The target was a bacterial Fic family protein, or possibly one domain of it.

Target sequence: MTFPVSEQVTEQVKKLVKVLDKEMDRQEIQNKLGLSHRENFRSNYLKPALNVGFVEMTIPDKPNSSLQKYRLTILGKQLKGKL

Starting antibody Fv, numbered sequentially along each chain: VH: QVQLVQSGAEVKKPGSSVKVSCKASGGSVINLVVSWVRQAPGQGLEWMGWILLIIGYTNYAQKFQGRVIITADESSNTAYMELNSLKSEDTAVYYCAKNDFYFLQRRGQYNADGLDIWGQGTMVTVSS VL: DIVLTQTPLSLPVSLGDQASISCRSSQSLYDSGSPDNLHWYLQKPGQSPKLLIYKVSNRASGVPDRFSGSGSGTDFTLKISRVEAEDLGVYFCSQASLFSPMTFGAGTKLELK

Predicted complex (target, then binder):
Amino acid sequence: MTFPVSEQVTEQVKKLVKVLDKEMDRQEIQNKLGLSHRENFRSNYLKPALNVGFVEMTIPDKPNSSLQKYRLTILGKQLKGKL
Amino acid sequence: QVQLVQSGAEVKKPGSSVKVSCKASGGSVINLVVSWVRQAPGQGLEWMGWILLIIGYTNYAQKFQGRVIITADESSNTAYMELNSLKSEDTAVYYCAKNDFYFLQRRGQYNADGLDIWGQGTMVTVSS
Amino acid sequence: DIVLTQTPLSLPVSLGDQASISCRSSQSLYDSGSPDNLHWYLQKPGQSPKLLIYKVSNRASGVPDRFSGSGSGTDFTLKISRVEAEDLGVYFCSQASLFSPMTFGAGTKLELK
């Protein structure tokens, strides 16, 4: 039996989780989402997904690294499978 | 402060089902891991499973896989545990208990804190 | 599943004694960079269990400092420096992980001689 995803998971977070595959940098993700504004992406997509724990940084000790990439967590993969 | 209040004691016949409720007050179950733990008379504690409501994810102990269903209702702030095909060996006090849910980016892992709040327990007696 | 073995199963004491309870896991609970997910509970007759120590060594709110926890990997210990009457009951260790089953030790009954 599959139980519903909470209403507190926004459509922006769901969209991010859908497009994220393997490891992707910020620009790759923004391009797949069709988003041109970095702050909109960061505030409404990336930060909420990181905070809830659907997405994790590959270099968490250096959040602003130019080498930073993002990938789905175990729960992020579970969410993706329900979308 | 979160409190967990469970439904009342039940007397059941073998082969029937029971559904125990666990209502949270002073907070929401959605940001919690809610576990169900039972204790047969004179015995130890036995984990049955847990639910993470934010994505509708459940994990069940192997022993109960196929007989237990753990659900939650966001609107009523209540978690449920249903145990089917009851046997006399299922006579026990059933507890719900919780810990907070969060992800630690620097460690790449979710927390697994101890169960810091427990419900009062629900006695389920299975007898013919 | 991770099996937790508690010793002793019964621990008779006099009030004022020091008490020590062991919990050994069948697999290492180590998680790099943080205390492992090993917790201790006290259950008095007719009551729900109460969290006593979380993540090996952290006292839960309201727990007196005569309770201490230690250990790592597979070997964990709960100590009570001076047993009081309110400390009598059954002590359980547990381990938890989000993606694997939670398990409990069989319990240690702390009782008067």

Nothing was measured in the lab, so every structure and outcome here is a computed prediction.

The first mutant carried heavy-chain p.Asn31Tyr, at a CDR-H1 position with no steady target contact. Predicted affinity fell sharply. The tyrosine only grazed target Ser6 and Val9, while the binder shifted and lost hydrogen bonds from heavy-chain Ile54 and Glu74 to target Ser6. The ring may have been too bulky for the original pose.

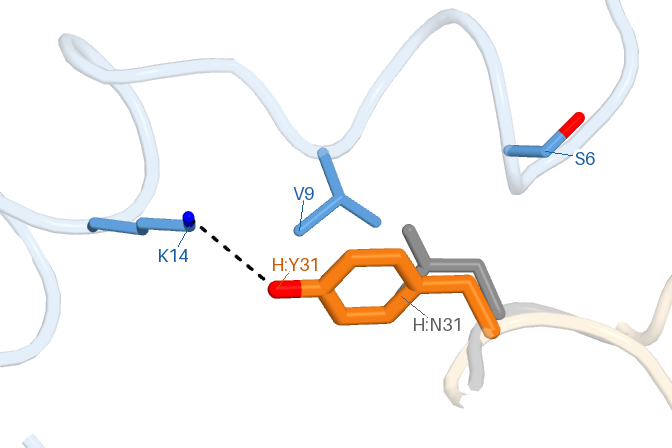
Heavy-chain p.Asn31Tyr near target Ser6, Val9 and Lys14, with the old binder laid onto the new pose (old side chain gray, new orange, target residues blue). Only one of the repeated predictions is pictured each time, with dashes for its possible hydrogen bonds; the text counts only contacts that most of the models share.

Heavy-chain p.Leu52Gly/p.Arg106Lys was combined with light-chain p.Leu98Ile. Leu52 had packed against target Leu75, which Leu98 brushed, and Arg106 had formed a salt bridge with target Asp61. The model indicated a much weaker interface and could not place the binder reliably. Glycine removed a hydrophobic side chain and lysine shortened a charged one, but their effects could not be separated.

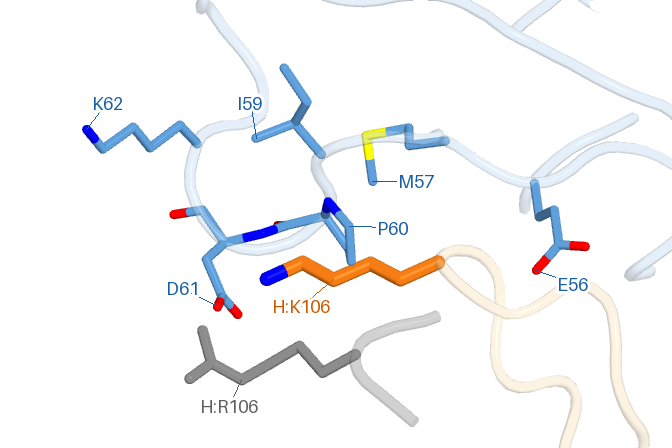
Heavy-chain p.Arg106Lys, laid onto the earlier pose, near target Glu56, Pro60 and Asp61.

In heavy-chain p.Val34Ala/p.Phe103Ile, Val34 had made no steady contact, whereas Phe103 in CDR-H3 had rested on target Gly53, Glu56 and Thr73. The replacements greatly reduced predicted binding, leaving no dependable pose. Branched isoleucine may have covered this surface less well than a flat ring, though alanine could also have loosened the binder's core.

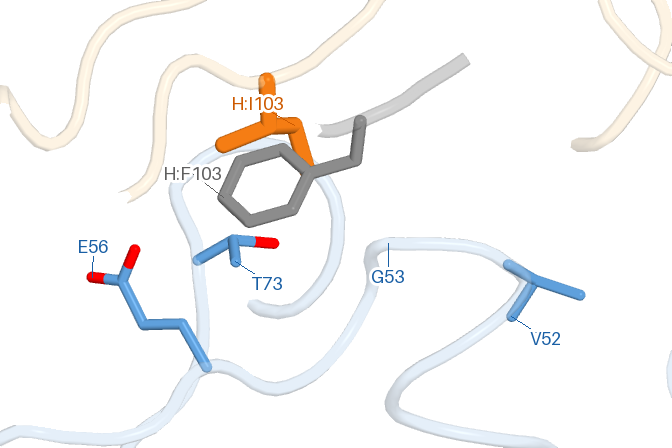
Heavy-chain p.Phe103Ile beside target Gly53, Glu56 and Thr73.

Heavy-chain p.Ile54Ser/p.Gln105Gly/p.Tyr110Asn altered three contact residues. Ile54 had touched target Ser6 and Val9, Gln105 had hydrogen-bonded to the backbone of target Leu50, Val55 and Met57, and Tyr110 had bonded to target Gly53 and Thr73 while packing on Leu75. The mutant was predicted to be a far poorer binder than the running best. Its placement was uncertain, plausibly because the smaller residues gave up packing and hydrogen bonds together.

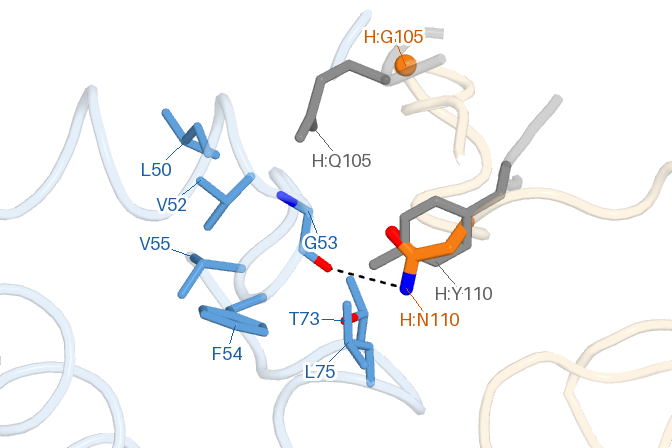
Heavy-chain p.Gln105Gly/p.Tyr110Asn near target Leu50, Gly53, Val55, Thr73 and Leu75.

Heavy-chain p.Val29Ser replaced a CDR-H1 residue without a steady contact. The mutant was predicted to bind better and became the running best. Serine itself scarcely reached target Thr10, but the pose shifted: heavy-chain Ile30 left target Ser6 and Gln8 for Thr10, Val13 and Val52, and heavy-chain Leu52 lost target Leu75. The benefit was probably indirect, with the neighboring isoleucine settling onto a more hydrophobic patch.

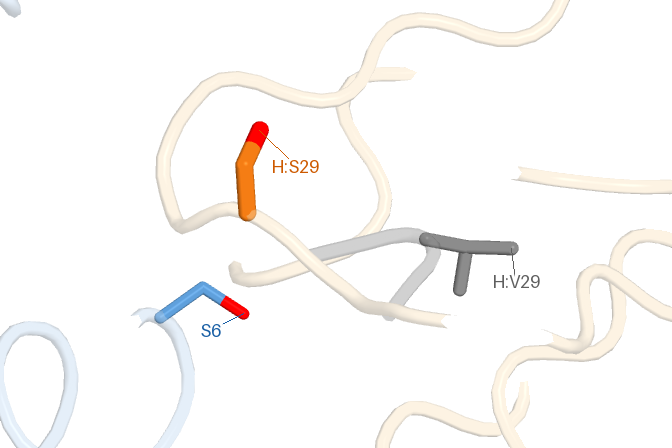
Heavy-chain p.Val29Ser near target Ser6, with the old binder laid onto the new pose.

Heavy-chain p.Ile30Leu/p.Gln105Asn/p.Tyr110Ser changed that isoleucine, which also touched target Phe54, along with the glutamine bonded to the target backbone and the tyrosine bonded to target Gly53 and Thr73. Of the two designs, the running best was by far the better predicted binder. The mutant had no reliable pose. Asparagine and serine, although polar, may have been too short to preserve the hydrogen bonds.

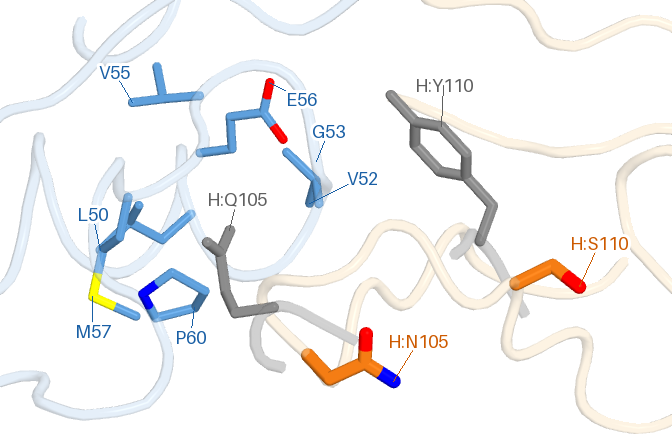
Heavy-chain p.Gln105Asn/p.Tyr110Ser, laid onto the earlier pose, near target Leu50, Gly53, Val55 and Met57.

In heavy-chain p.Ile55Glu/p.Tyr57Leu/p.Tyr110Ile, CDR-H2 Ile55 and Tyr57 had between them covered target Leu75, Gln78, Leu79 and Lys82 on a helix, and Tyr110 had contacted target Gly53, Thr73 and Leu75. Predicted affinity dropped steeply, and no trustworthy complex emerged. A charge against a leucine-rich surface and the loss of the Tyr110 hydroxyl were both plausible causes.

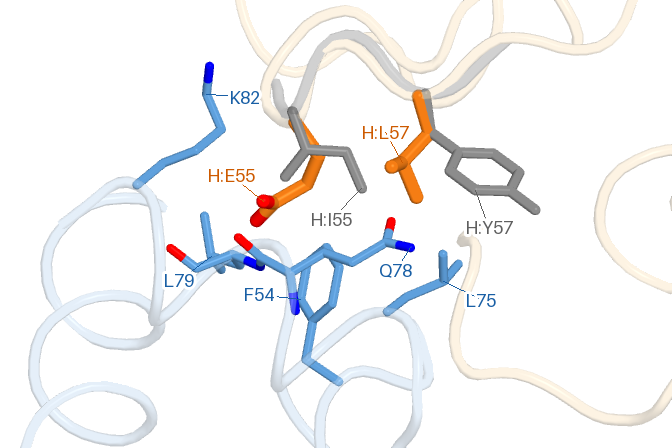
Heavy-chain p.Ile55Glu/p.Tyr57Leu, laid onto the earlier pose, near target Leu75, Gln78, Leu79 and Lys82.

Heavy-chain p.Ile30Leu/p.Tyr57Thr/p.Phe103Tyr spanned all three heavy-chain loops. Ile30 had sat in the patch around target Val13, Tyr57 against target Leu75 and Gln78, and Phe103 on target Gly53, with a backbone bond to Asn51. The model indicated a stronger interface, and all three replacements were carried forward. Leu30 additionally reached target Val5, Thr57 hydrogen-bonded to target Gln78, and Tyr103 added packing on target Thr73 and a hydrogen bond to Glu56. Heavy-chain Ile55 also gained target Phe54 and Leu75. The added bonds and packing may all have helped, but no replacement was isolated.

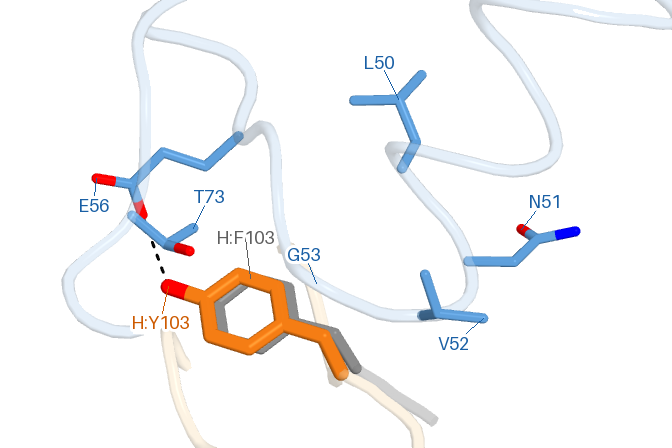
Heavy-chain p.Phe103Tyr beside target Asn51, Gly53, Glu56 and Thr73.

Heavy-chain p.Ser28Val/p.Phe101Leu was paired with light-chain p.Phe99Tyr. Ser28 had touched target Val5, both phenylalanines target Leu75, and Phe101 also target Phe54. The replacements left predicted binding about as it was and were not kept. Val28 and Leu101 made only glancing contacts, and Tyr99 none that persisted, suggesting that the original contacts were dispensable.

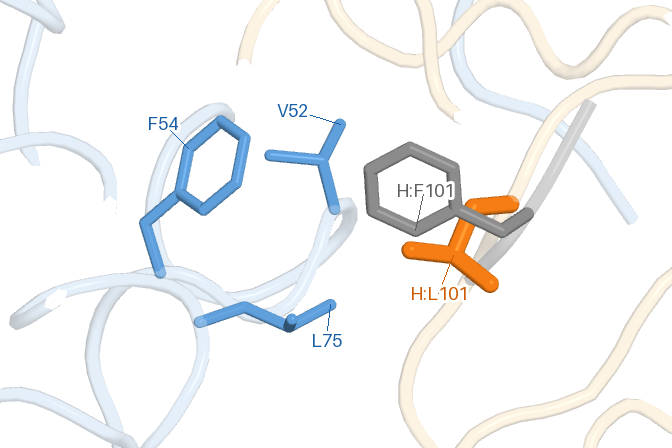
Heavy-chain p.Phe101Leu near target Val52, Phe54 and Leu75.

Heavy-chain p.Tyr103Val with light-chain p.Leu98Phe replaced the ring lying on target Gly53 and Thr73 and bonded to Glu56, plus a leucine without steady contact. The mutant was expected to bind far more poorly than the running best and could not be placed with confidence. As with isoleucine earlier, a branched residue at heavy-chain 103 probably failed to substitute for a ring, although the light-chain replacement may have contributed.

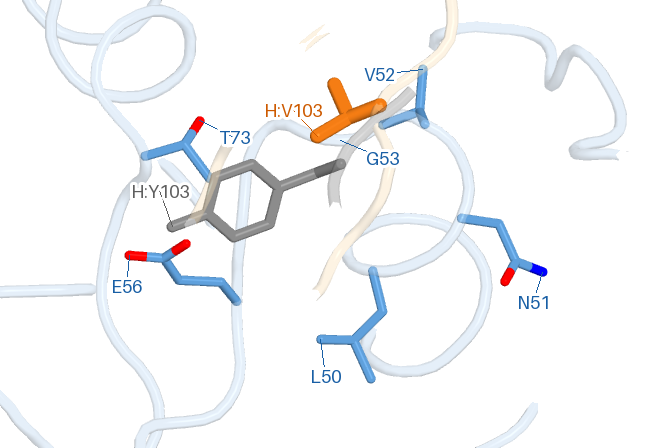
Heavy-chain p.Tyr103Val beside target Asn51, Gly53, Glu56 and Thr73.

In heavy-chain p.Gln105Leu/p.Arg106Tyr, the glutamine had bonded to the backbone of target Leu50, Val55 and Met57, and the arginine had leaned on target Pro60. The mutant bound much worse in the prediction, with no credible pose. Leucine has no side-chain amide to satisfy those backbone groups, a likely cause, though the arginine was lost too.

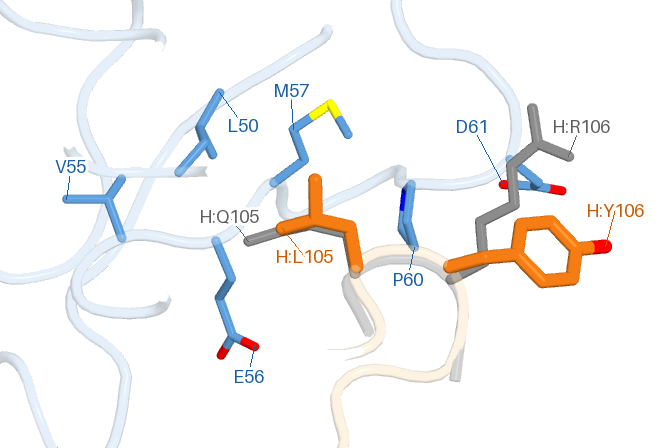
Heavy-chain p.Gln105Leu/p.Arg106Tyr near target Leu50, Val55, Met57, Pro60 and Asp61.

Heavy-chain p.Tyr110Leu alone replaced the residue bonded to target Thr73 and the Gly53 backbone and packed against Leu75. Between this mutant and the running best, the prediction strongly favored the running best. Leucine retained target Leu75 but neither hydrogen bond. The pose moved, separating heavy-chain Ile55 from target Phe54 and light-chain Phe99 from target Leu75. Hydrophobic contact alone seemed insufficient here, consistent with the earlier asparagine, serine and isoleucine mutants, which also lacked a hydroxyl at the end of a ring.

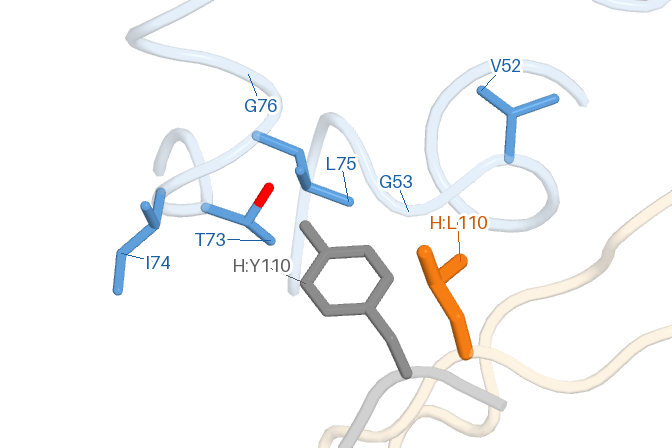
Heavy-chain p.Tyr110Leu near target Gly53, Thr73 and Leu75.

In heavy-chain p.Leu52Asn/p.Tyr103Asp, Leu52 had packed against target Leu75, and Tyr103 had contacted target Asn51, Gly53, Glu56 and Thr73. Predicted affinity declined greatly, and the binding position was unresolved. Aspartate removed the ring and could have repelled target Glu56, while asparagine would have offered a polar group to a leucine.

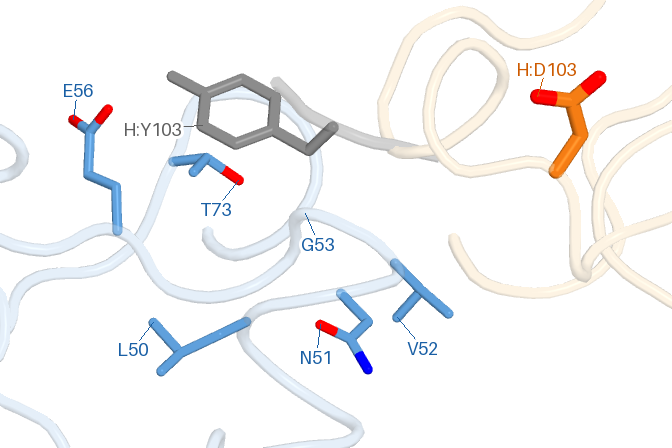
Heavy-chain p.Tyr103Asp, laid onto the earlier pose, near target Gly53, Glu56 and Thr73.

Heavy-chain p.Leu30Trp/p.Ile54Trp/p.Arg106Ile replaced the leucine in the target Val13 patch, an isoleucine touching target Lys14, Leu79 and Lys82, and the arginine on target Pro60. The modelled interface weakened greatly. Ile106 kept target Pro60, but Trp30 merely skimmed target Glu7 and Trp54 retained only target Leu79. The binder shifted, breaking the salt bridge between heavy-chain Glu74 and target Lys14. One or both tryptophans were probably too large.

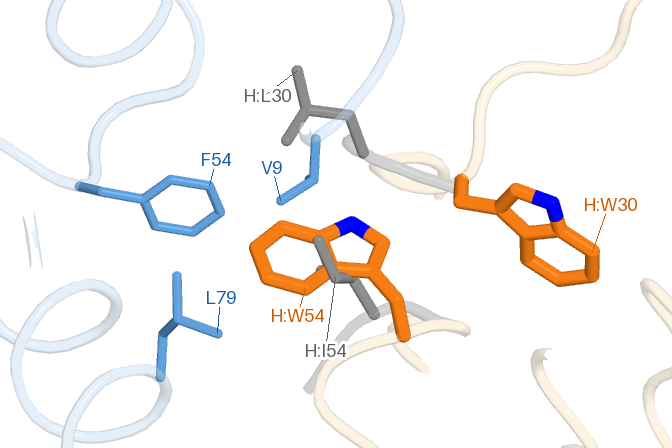
Heavy-chain p.Leu30Trp/p.Ile54Trp near target Val9, Phe54 and Leu79, with the old binder laid onto the new pose.

In heavy-chain p.Ser28Lys/p.Leu52Arg/p.Tyr103Phe, the old residues had touched, respectively, target Val5, Leu75 and the surface around Gly53 and Glu56. The replacements cut predicted binding substantially. Arg52 still met target Leu75, Phe103 packed without hydrogen bonds, and Lys28 hardly touched target Gln8. In the shifted pose, CDR-H1 gained hydrogen bonds, but heavy-chain Leu30 left target Thr10, Val13 and Val52. That lost packing may have mattered most, since earlier running bests had tolerated Phe103.

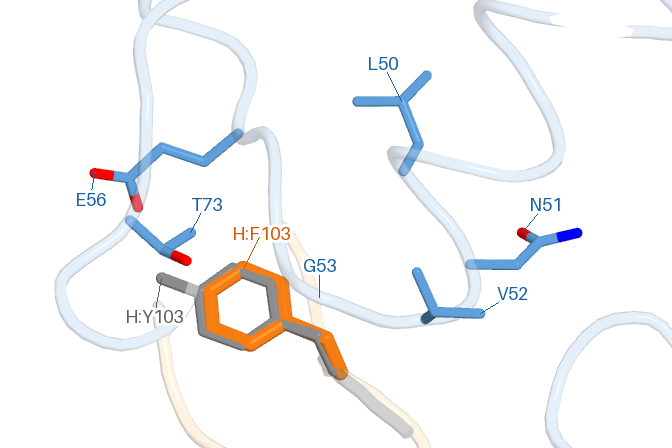
Heavy-chain p.Tyr103Phe beside target Asn51, Gly53, Glu56 and Thr73.

Heavy-chain p.Gly108Arg and light-chain p.Ser97Arg replaced two residues that had no steady target contact. The mutant was predicted to be a better binder than the running best and succeeded it. Arg108 formed a salt bridge with target Glu56, bonded to the backbone of target Met57 and Thr58, and packed against Pro60, despite the like charge of target Arg71 nearby. Arg97 made no lasting contact, so Arg108 was the likelier contributor, though it was not tested alone.

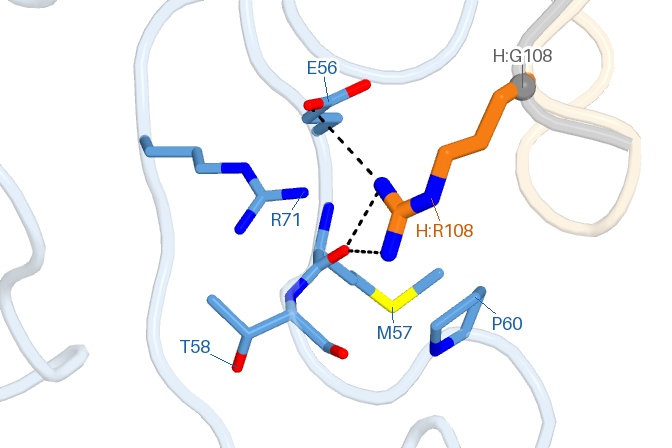
Heavy-chain p.Gly108Arg near target Glu56, Met57, Thr58, Pro60 and Arg71.

In heavy-chain p.Leu30Tyr/p.Ile55Thr/p.Tyr102Lys, Leu30 had packed on target Thr10, Val13, Val52 and Phe54, Ile55 had contacted target Phe54, Leu75 and Lys82, and Tyr102 had grazed target Asn51 and Val52. The mutant was predicted to bind worse. Tyr30 packed broadly and CDR-H1 gained hydrogen bonds, but Thr55 touched only target Leu79 and Lys102 stayed peripheral. Heavy-chain positions 30, 55 and 101 all lost target Phe54, which may have outweighed the gains.

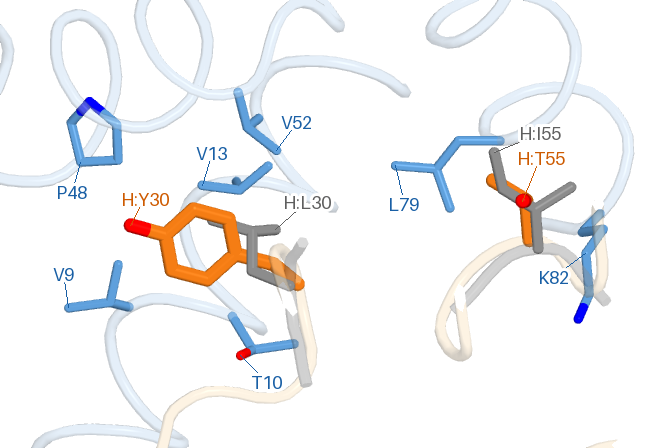
Heavy-chain p.Leu30Tyr/p.Ile55Thr near target Thr10, Val13, Val52 and Leu79.

The best design overall carried heavy-chain p.Val29Ser/p.Ile30Leu/p.Tyr57Thr/p.Phe103Tyr/p.Gly108Arg and light-chain p.Ser97Arg. It had a confidently modelled interface and was predicted to bind far better than the start.

Final sequence: VH: QVQLVQSGAEVKKPGSSVKVSCKASGGSSLNLVVSWVRQAPGQGLEWMGWILLIIGTTNYAQKFQGRVIITADESSNTAYMELNSLKSEDTAVYYCAKNDFYYLQRRRQYNADGLDIWGQGTMVTVSS VL: DIVLTQTPLSLPVSLGDQASISCRSSQSLYDSGSPDNLHWYLQKPGQSPKLLIYKVSNRASGVPDRFSGSGSGTDFTLKISRVEAEDLGVYFCSQARLFSPMTFGAGTKLELK

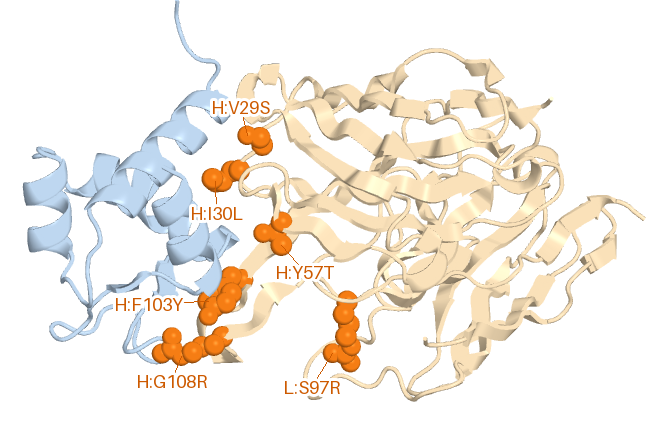
The final complex, with the target pale blue, the binder pale orange and side chains that differ from the start as orange spheres.

The predictions favored a CDR-H3 that combined rings with long hydrogen-bonding side chains. Heavy-chain Tyr110, against target Gly53, Thr73 and Leu75, had the most direct support. Also favored were glutamine at heavy-chain 105 for the backbone of target Leu50, Val55 and Met57, an aromatic ring at 103, preferably tyrosine, over target Gly53, and arginines at 106 and 108 facing target Asp61 and Glu56. Elsewhere, the models preferred medium-sized aliphatic residues: leucine or isoleucine at heavy-chain 30 for target Val13, Val52 and Phe54, with serine beside it at 29, and Leu52, Ile54 and Ile55 along the helix bearing target Leu75 and Leu79. They disfavored shortening or removing the CDR-H3 hydrogen-bonding groups, losing the ring at 103, and putting very bulky, polar or charged residues on the hydrophobic patches, although most of this evidence came from combined replacements.